# Editing a nanobody against a PARCEL domain protein

The target is a PARCEL domain protein from Mycoplasma leachii.

Target sequence, possibly one domain of the protein: MFSKTKLFNGDITKWNISNVTSMRQMFQGAKGFKRSLSSWKPIKVTHAKDFRKDAESNIPKENLPKFSEEILKTL

Starting nanobody, numbered sequentially along the chain: QVQLVESGGGLVQAGGSLRLSCAASGSSYSFNAMGWYRQAPGKQRDFLAVIFRNGFTLYADSVKGRFTISRDNAKNTAYLQMNSLKVEDTAVYYCAAITFRTSLFEYWGQGTQVTVSS

The two are predicted to dock like this:
Amino acid sequence: MFSKTKLFNGDITKWNISNVTSMRQMFQGAKGFKRSLSSWKPIKVTHAKDFRKDAESNIPKENLPKFSEEILKTL
Amino acid sequence: QVQLVESGGGLVQAGGSLRLSCAASGSSYSFNAMGWYRQAPGKQRDFLAVIFRNGFTLYADSVKGRFTISRDNAKNTAYLQMNSLKVEDTAVYYCAAITFRTSLFEYWGQGTQVTVSS
């Protein structure tokens, strides 16, 4: 029962990522990931290349963290 | 068949340190994330730390500054360095791993006991 901790499957969206500076390749190849990350507001991220590489259809734009337009161009 | 095995637990005096290891077998690929949780008797399992394949880490506030998670992707192994241990850190410590490759799978170890004595 508790093998399905909300922190991996249900609660990752509640993690405090405000001090993260790089999300490079964080969900690369994550074809099984179906949660929205739109609650993430990565105000300090400067590098996010390949964030969702090989998983673009699984993590559509509306499910991405709220990246700046500049960072979005680099994905 | 994926198996996670924790090691490095035991008895330690308050103020001491322990290093936990979590070795994965039965997987030919790096997990997207590996993490550590703990459960004290009669309490819910609490999140401690997670590390992603790219090196990104997060910590629970209760252990930030005292615990450090790391991983060796080539060995599919995660580590938890625990410093400045307190009696309230006494718990069973569980390793977890997650993959998102084809679908979301979570794997858990059987746990290792950490007991901190005053």

All structures and changes in binding described here are computed predictions, and none is confirmed by measurement.

Trial 1. Problem: What happens when F52L in CDR2 and F100L in CDR3 replace two binder rings with leucine? Solution: Predicted affinity decreases. In the starting design, F52 rests against target I12, W15 and M26, while F100 lies against target F27, A30 and F33 and forms backbone hydrogen bonds with K31 and G32. The edited nanobody has no reliable modelled position. Shrinking both side chains may remove too much packing, but their effects cannot be separated.

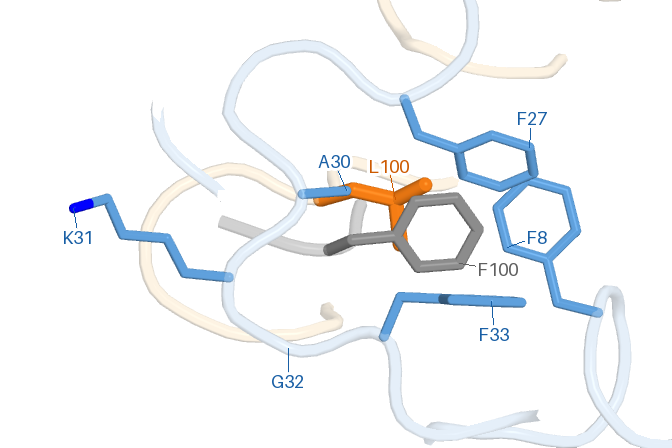
F100L near target F27, A30 and F33, with the old side chain gray, the new one orange and the target's residues blue. Each close-up shows one of several predicted models, with close polar atoms joined by dashes; the text follows the consensus of the predictions, so the two can differ.

Trial 2. Problem: How does the binder fare with V50I, F52Y and F100N? Solution: The calculation disfavors the combination. Binder V50, in CDR2, originally touches target F8 and W15. The edits add bulk there and bring polar groups to two largely nonpolar contacts. Any of these could be costly, and the resulting complex is too uncertain to show which.

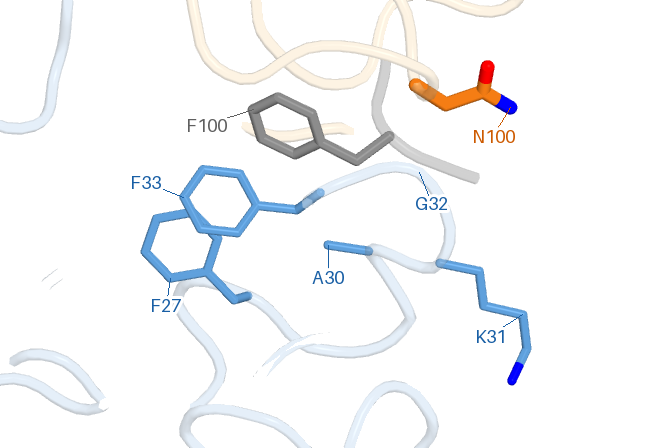
F100N with target F27, A30, K31, G32 and F33.

Trial 3. Problem: What do F52Y, F56I and I98V do together? Solution: They make a poorer predicted binder. Before the edits, binder F56 in CDR2 covers target V20 and M26, and binder I98 in CDR3 meets target F8. Both side chains shrink while position 52 gains a hydroxyl. No dependable binding arrangement emerges, so the cause stays open.

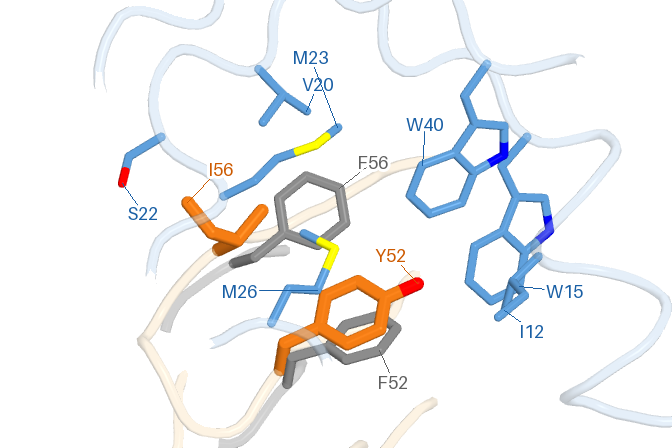
F52Y and F56I with target residues including I12, W15, V20 and M26.

Trial 4. Problem: What is the effect of V50M alone? Solution: Predicted affinity falls, and the starting design remains the best design so far. Valine sits against the rings of target F8 and W15, whereas with methionine the nanobody cannot be placed with confidence. Both side chains are hydrophobic, so the longer, more flexible one may simply fit this space less well.

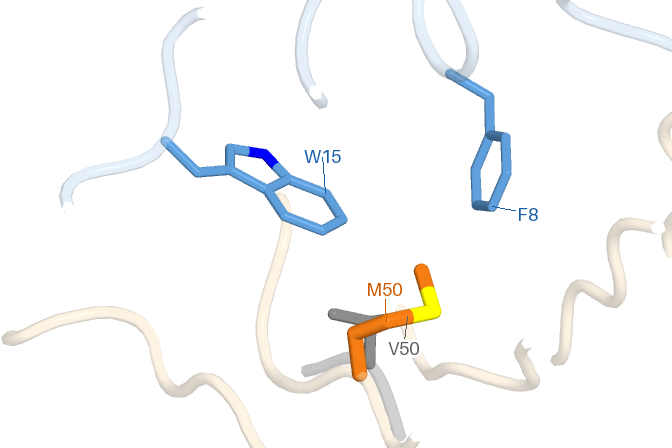
V50M beside target F8 and W15.

Trial 5. Problem: Does S103N in CDR3 matter? Solution: Predicted affinity is essentially unchanged, and the edit is left behind. Serine and asparagine both only graze target G32, suggesting a peripheral position. In the binder's framework, Y37 loses contact with target F8 and W108 with target T5, without evident cost.

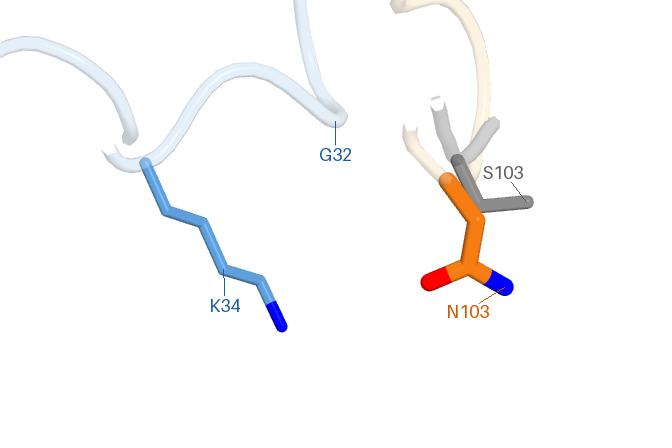
S103N with target G32 and K34.

Trial 6. Problem: What comes of reversing a CDR3 charge with R101D? Solution: The calculation shows no clear preference, so arginine stays. It skims target G29, K31 and G32, while aspartate makes a backbone-to-backbone hydrogen bond with K31. That bond does not use the acidic side chain, which may explain why the charge matters little. Binder W108 also trades target T5 for L7.

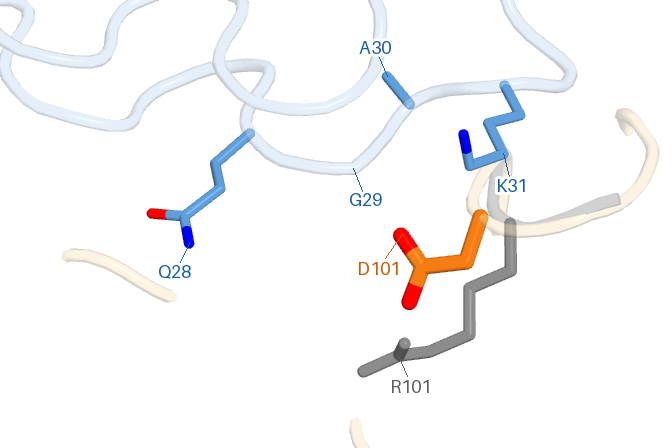
R101D with target Q28, G29, A30 and K31.

Trial 7. Problem: How does A96I, at the base of CDR3, change things? Solution: It gives a comparable predicted binder and is not kept. Alanine nestles against target F8, yet the larger isoleucine hardly reaches it because the nanobody shifts. Binder Y37 and V50 also lose F8, and binder F52 loses target I12. The extra bulk seems to be accommodated by movement instead of closer packing.

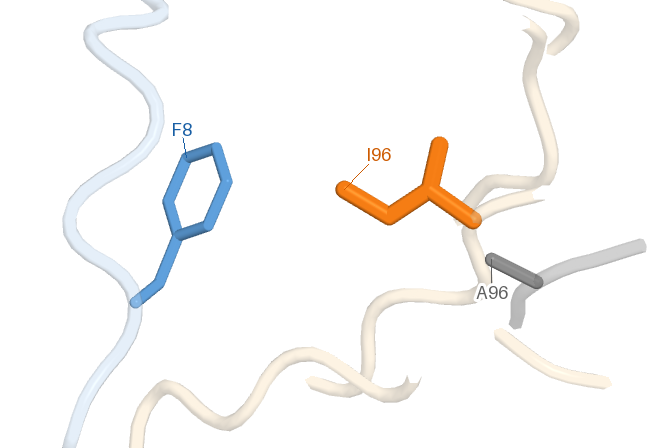
A96I next to target F8.

Trial 8. Problem: What about an acidic CDR3 residue, introduced by S103D? Solution: Predicted affinity holds about level, and serine stays. Like serine, aspartate merely brushes target G32. Binder E106 loses its hydrogen bond to the backbone of target N9, and binder W108 leaves target T5. Position 103 appears indifferent among these small polar side chains.

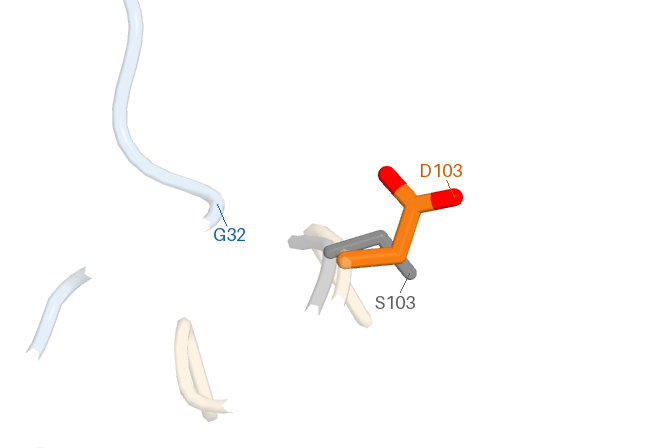
S103D near target G32.

Trial 9. Problem: What does A33I do in CDR1? Solution: Predicted affinity increases, making this the best design so far. Alanine contacts only target F8, while isoleucine reaches both F8 and W15, plausibly burying more of their aromatic surface. Binder R101 also gains a backbone hydrogen bond with target K31. The gain comes even though binder L58 loses target I17 and binder E106 loses its bond to target N9.

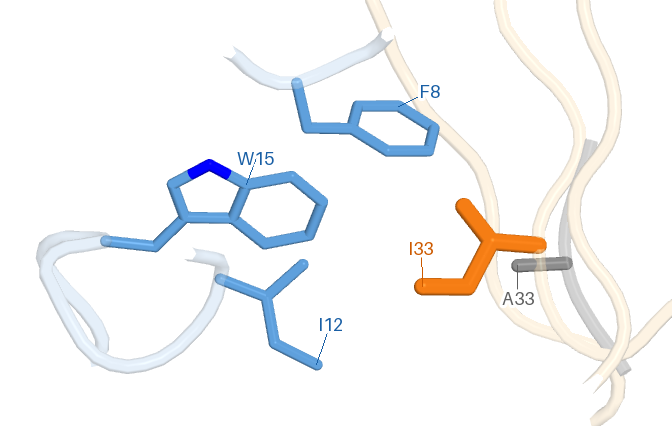
A33I with target F8, I12 and W15.

Trial 10. Problem: How do the CDR2 edits F52L, R53I and F56Y fare? Solution: The trio is disfavored by the calculation. Beforehand, binder F52 and F56 between them cover target W15, V20 and M26, and binder R53 hydrogen-bonds to the backbone of target Q28. Afterward the modelled placement is unreliable. Every design that alters F52 has done worse, though always alongside other edits.

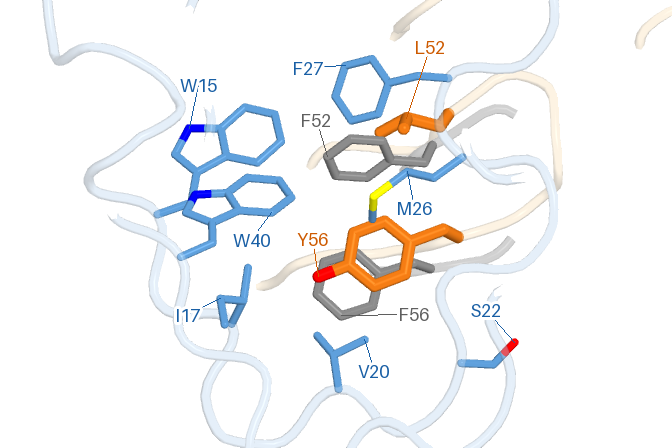
F56Y and F52L with target residues including W15, V20 and M26.

Trial 11. Problem: What follows from R53L by itself? Solution: Predicted affinity hardly moves, so the A33I design stands. Arginine's hydrogen bond to the backbone of target Q28 disappears, and leucine finds no lasting partner. The bond apparently contributes little, perhaps because water can satisfy the same groups.

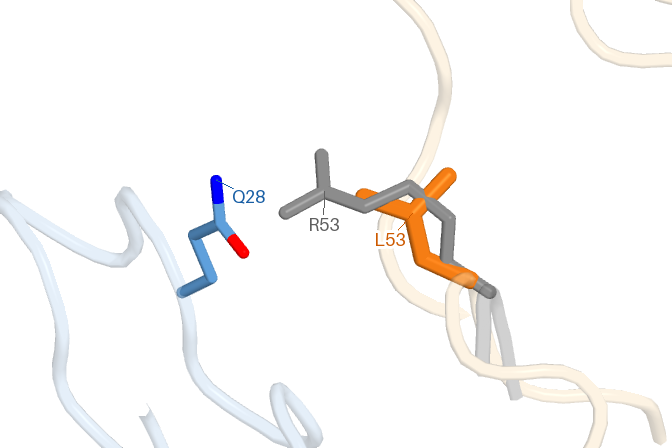
R53L near target Q28.

Trial 12. Problem: What if R101G removes a CDR3 side chain altogether? Solution: The calculation rates it about equal, and it is not adopted. Glycine keeps arginine's backbone hydrogen bonds with target K31 and G32 and adds one with G29. Binder Y37 gains a hydrogen bond to target D11, and binder F47 meets target W15. However, binder F100 loses its own bonds to K31 and G32 and its contact with target F33, so gains and losses may cancel.

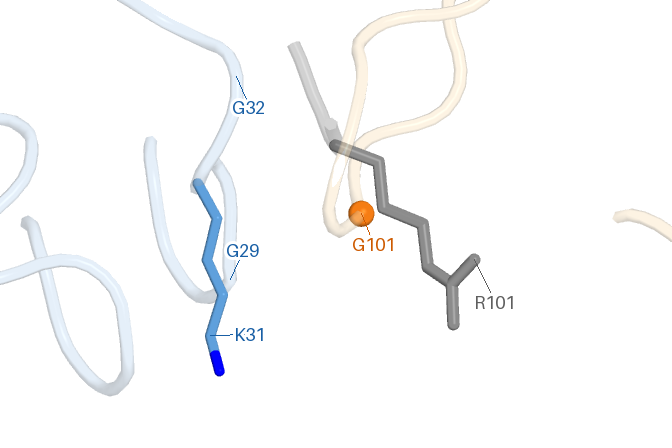
R101G with target G29, K31 and G32.

Trial 13. Problem: What is the combined effect of N54G, G55D and F100L? Solution: The result is a better predicted binder, and all three edits carry forward. In CDR2, glycine gives up N54's hydrogen bond to the backbone of target R24. Position 55, previously without a steady partner, now forms a salt bridge with R24 and a hydrogen bond to target S22. Binder L100 keeps target A30, F33 and the backbone bonds, loses packing against I12, F27 and G32, and picks up F2. The nanobody also shifts, with binder N32 bonding to the backbone of target Q28 and binder I33 exchanging target W15 for L7. The charge pairing is a plausible contributor, but no edit is isolated.

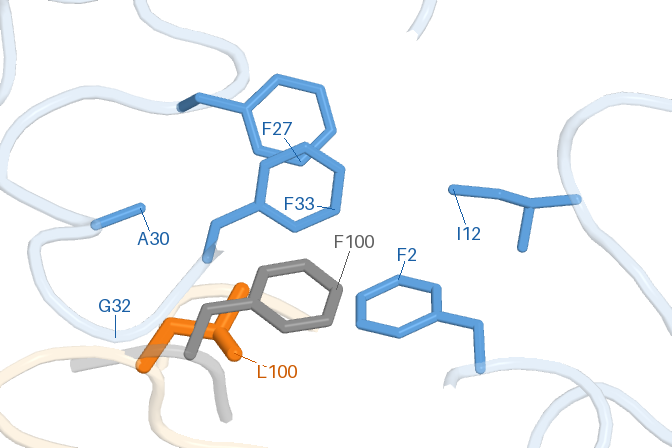
F100L with target F2, I12, F27, A30, G32 and F33.

Trial 14. Problem: How does the design respond to T102P in CDR3? Solution: Predicted affinity drops, and threonine is retained. Both residues make only glancing contact with target K31 and G32, so the contacts do not explain the result. Proline restricts the backbone and lacks an amide hydrogen, which might disturb the loop.

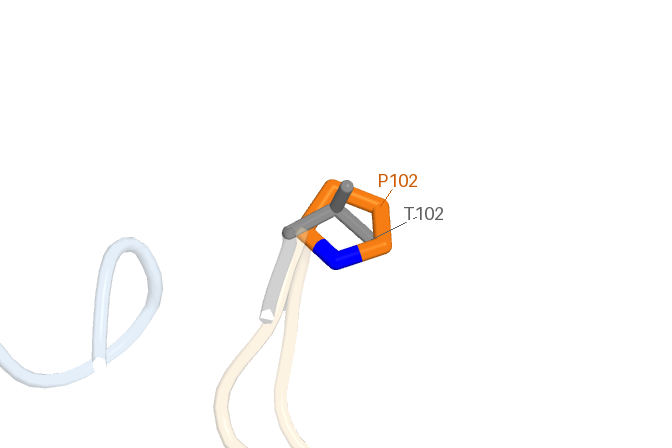
T102P, with no target residue close enough to be drawn.

Trial 15. Problem: What happens when R53L is paired with F56A? Solution: The calculation favors the pair, which joins the best design so far. Binder R53 loses its hydrogen bond and packing with target Q28, and leucine only skirts that area. F56 lies across target W15, I17, V20, M23 and M26, whereas alanine just brushes V20, S22 and M26. These lost contacts do not account for the improvement. R53L alone is neutral in trial 11, hinting that the smaller residue at 56 helps, but the surrounding design has changed since then.

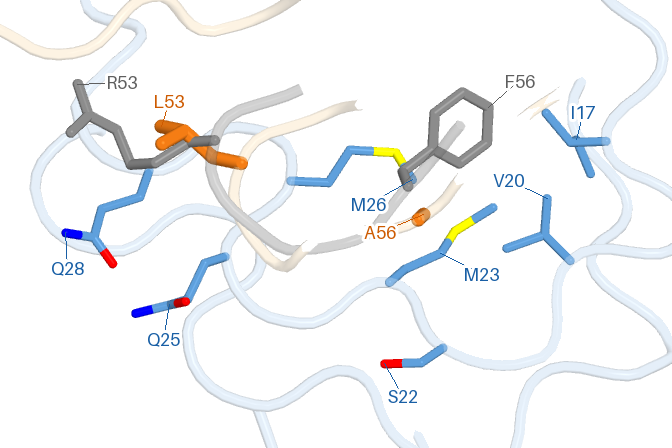
F56A and R53L with target residues including V20, M26 and Q28.

Trial 16. Problem: Where do I33T, V50I and F52M take the design? Solution: Predicted affinity decreases sharply, and the edits are discarded. Binder I50 still meets target W15, and binder M52 still meets target W15 and M26. Threonine at 33, however, loses isoleucine's hold on target F8 and W15. That loss fits the benefit of A33I in trial 9, although the other two edits may share the blame.

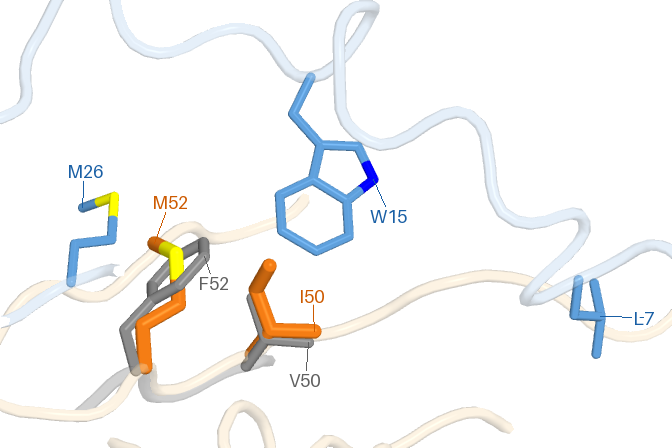
F52M and V50I with target L7, W15 and M26.

Trial 17. Problem: What does L53H bring to CDR2? Solution: It yields a poorer predicted binder, so leucine remains. Leucine lightly touches target R24, Q25, M26 and Q28, and histidine does the same except for R24. So small a difference offers no clear explanation, especially as arginine and leucine are interchangeable in trial 11.

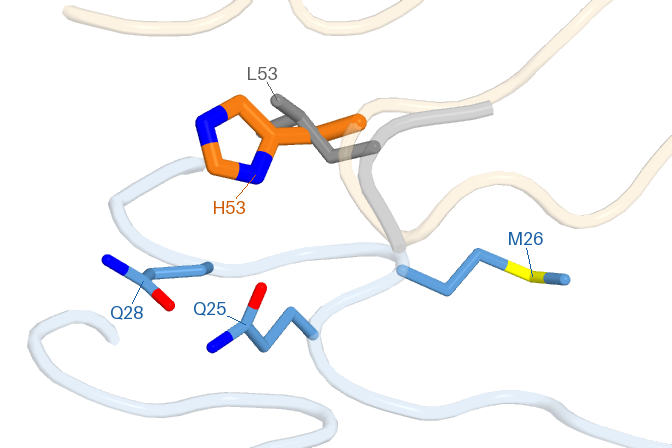
L53H with target Q25, M26 and Q28.

Trial 18. Problem: What is the effect of L100W in CDR3? Solution: Predicted affinity rises, and the edit is kept. Tryptophan preserves leucine's contacts with target F27, A30 and F33 and the backbone bonds with K31 and G32, while adding packing against I12 and G32. Its broad ring probably fills this largely hydrophobic site more completely, outweighing a lost hydrogen bond from binder E106 to the backbone of target L7.

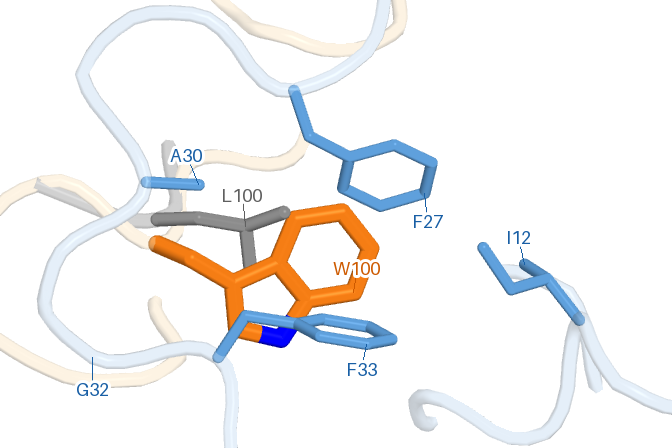
L100W with target I12, F27, A30, G32 and F33.

The best design overall carries A33I, R53L, N54G, G55D, F56A and F100W. It is a far better predicted binder than the starting nanobody, and its interface is modelled with confidence.

Final sequence: QVQLVESGGGLVQAGGSLRLSCAASGSSYSFNIMGWYRQAPGKQRDFLAVIFLGDATLYADSVKGRFTISRDNAKNTAYLQMNSLKVEDTAVYYCAAITWRTSLFEYWGQGTQVTVSS

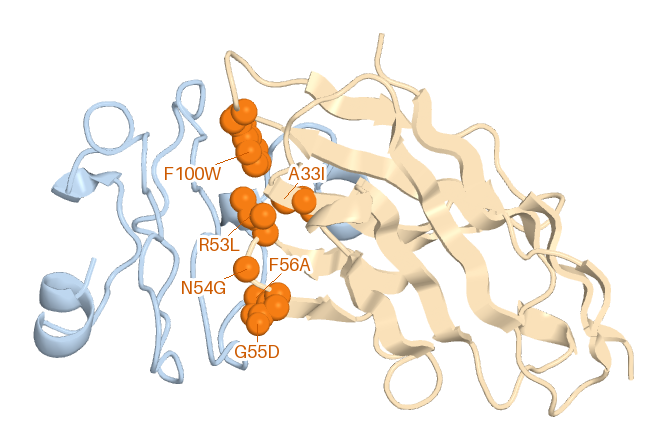
The whole final complex, with the target pale blue, the binder pale orange and side chains that differ from the start as orange spheres.

For this target, the predictions favor hydrophobic coverage of two areas. Target F8 and W15 are covered by binder I33, Y37, V50, F52, L58, A96 and I98, with F52 also reaching target M26 and W40. Here isoleucine is preferred to alanine at 33, and valine to methionine at 50. The second area, around target I12, F27, A30 and F33, favors tryptophan over leucine at binder position 100, whose backbone pairs with target K31 and G32.

Polar contacts complete the modelled interface. Binder N32 bonds to the backbone of target M26 and Q28, while binder G54 and the acidic D55 engage target R24. Those two CDR2 residues and the small A56 are supported only as parts of combined edits.

The predictions argue against binder M50, H53 and P102, and less directly against threonine at 33 or replacing F52. The edits tried at 96, 101 and 103 offer no predicted gain.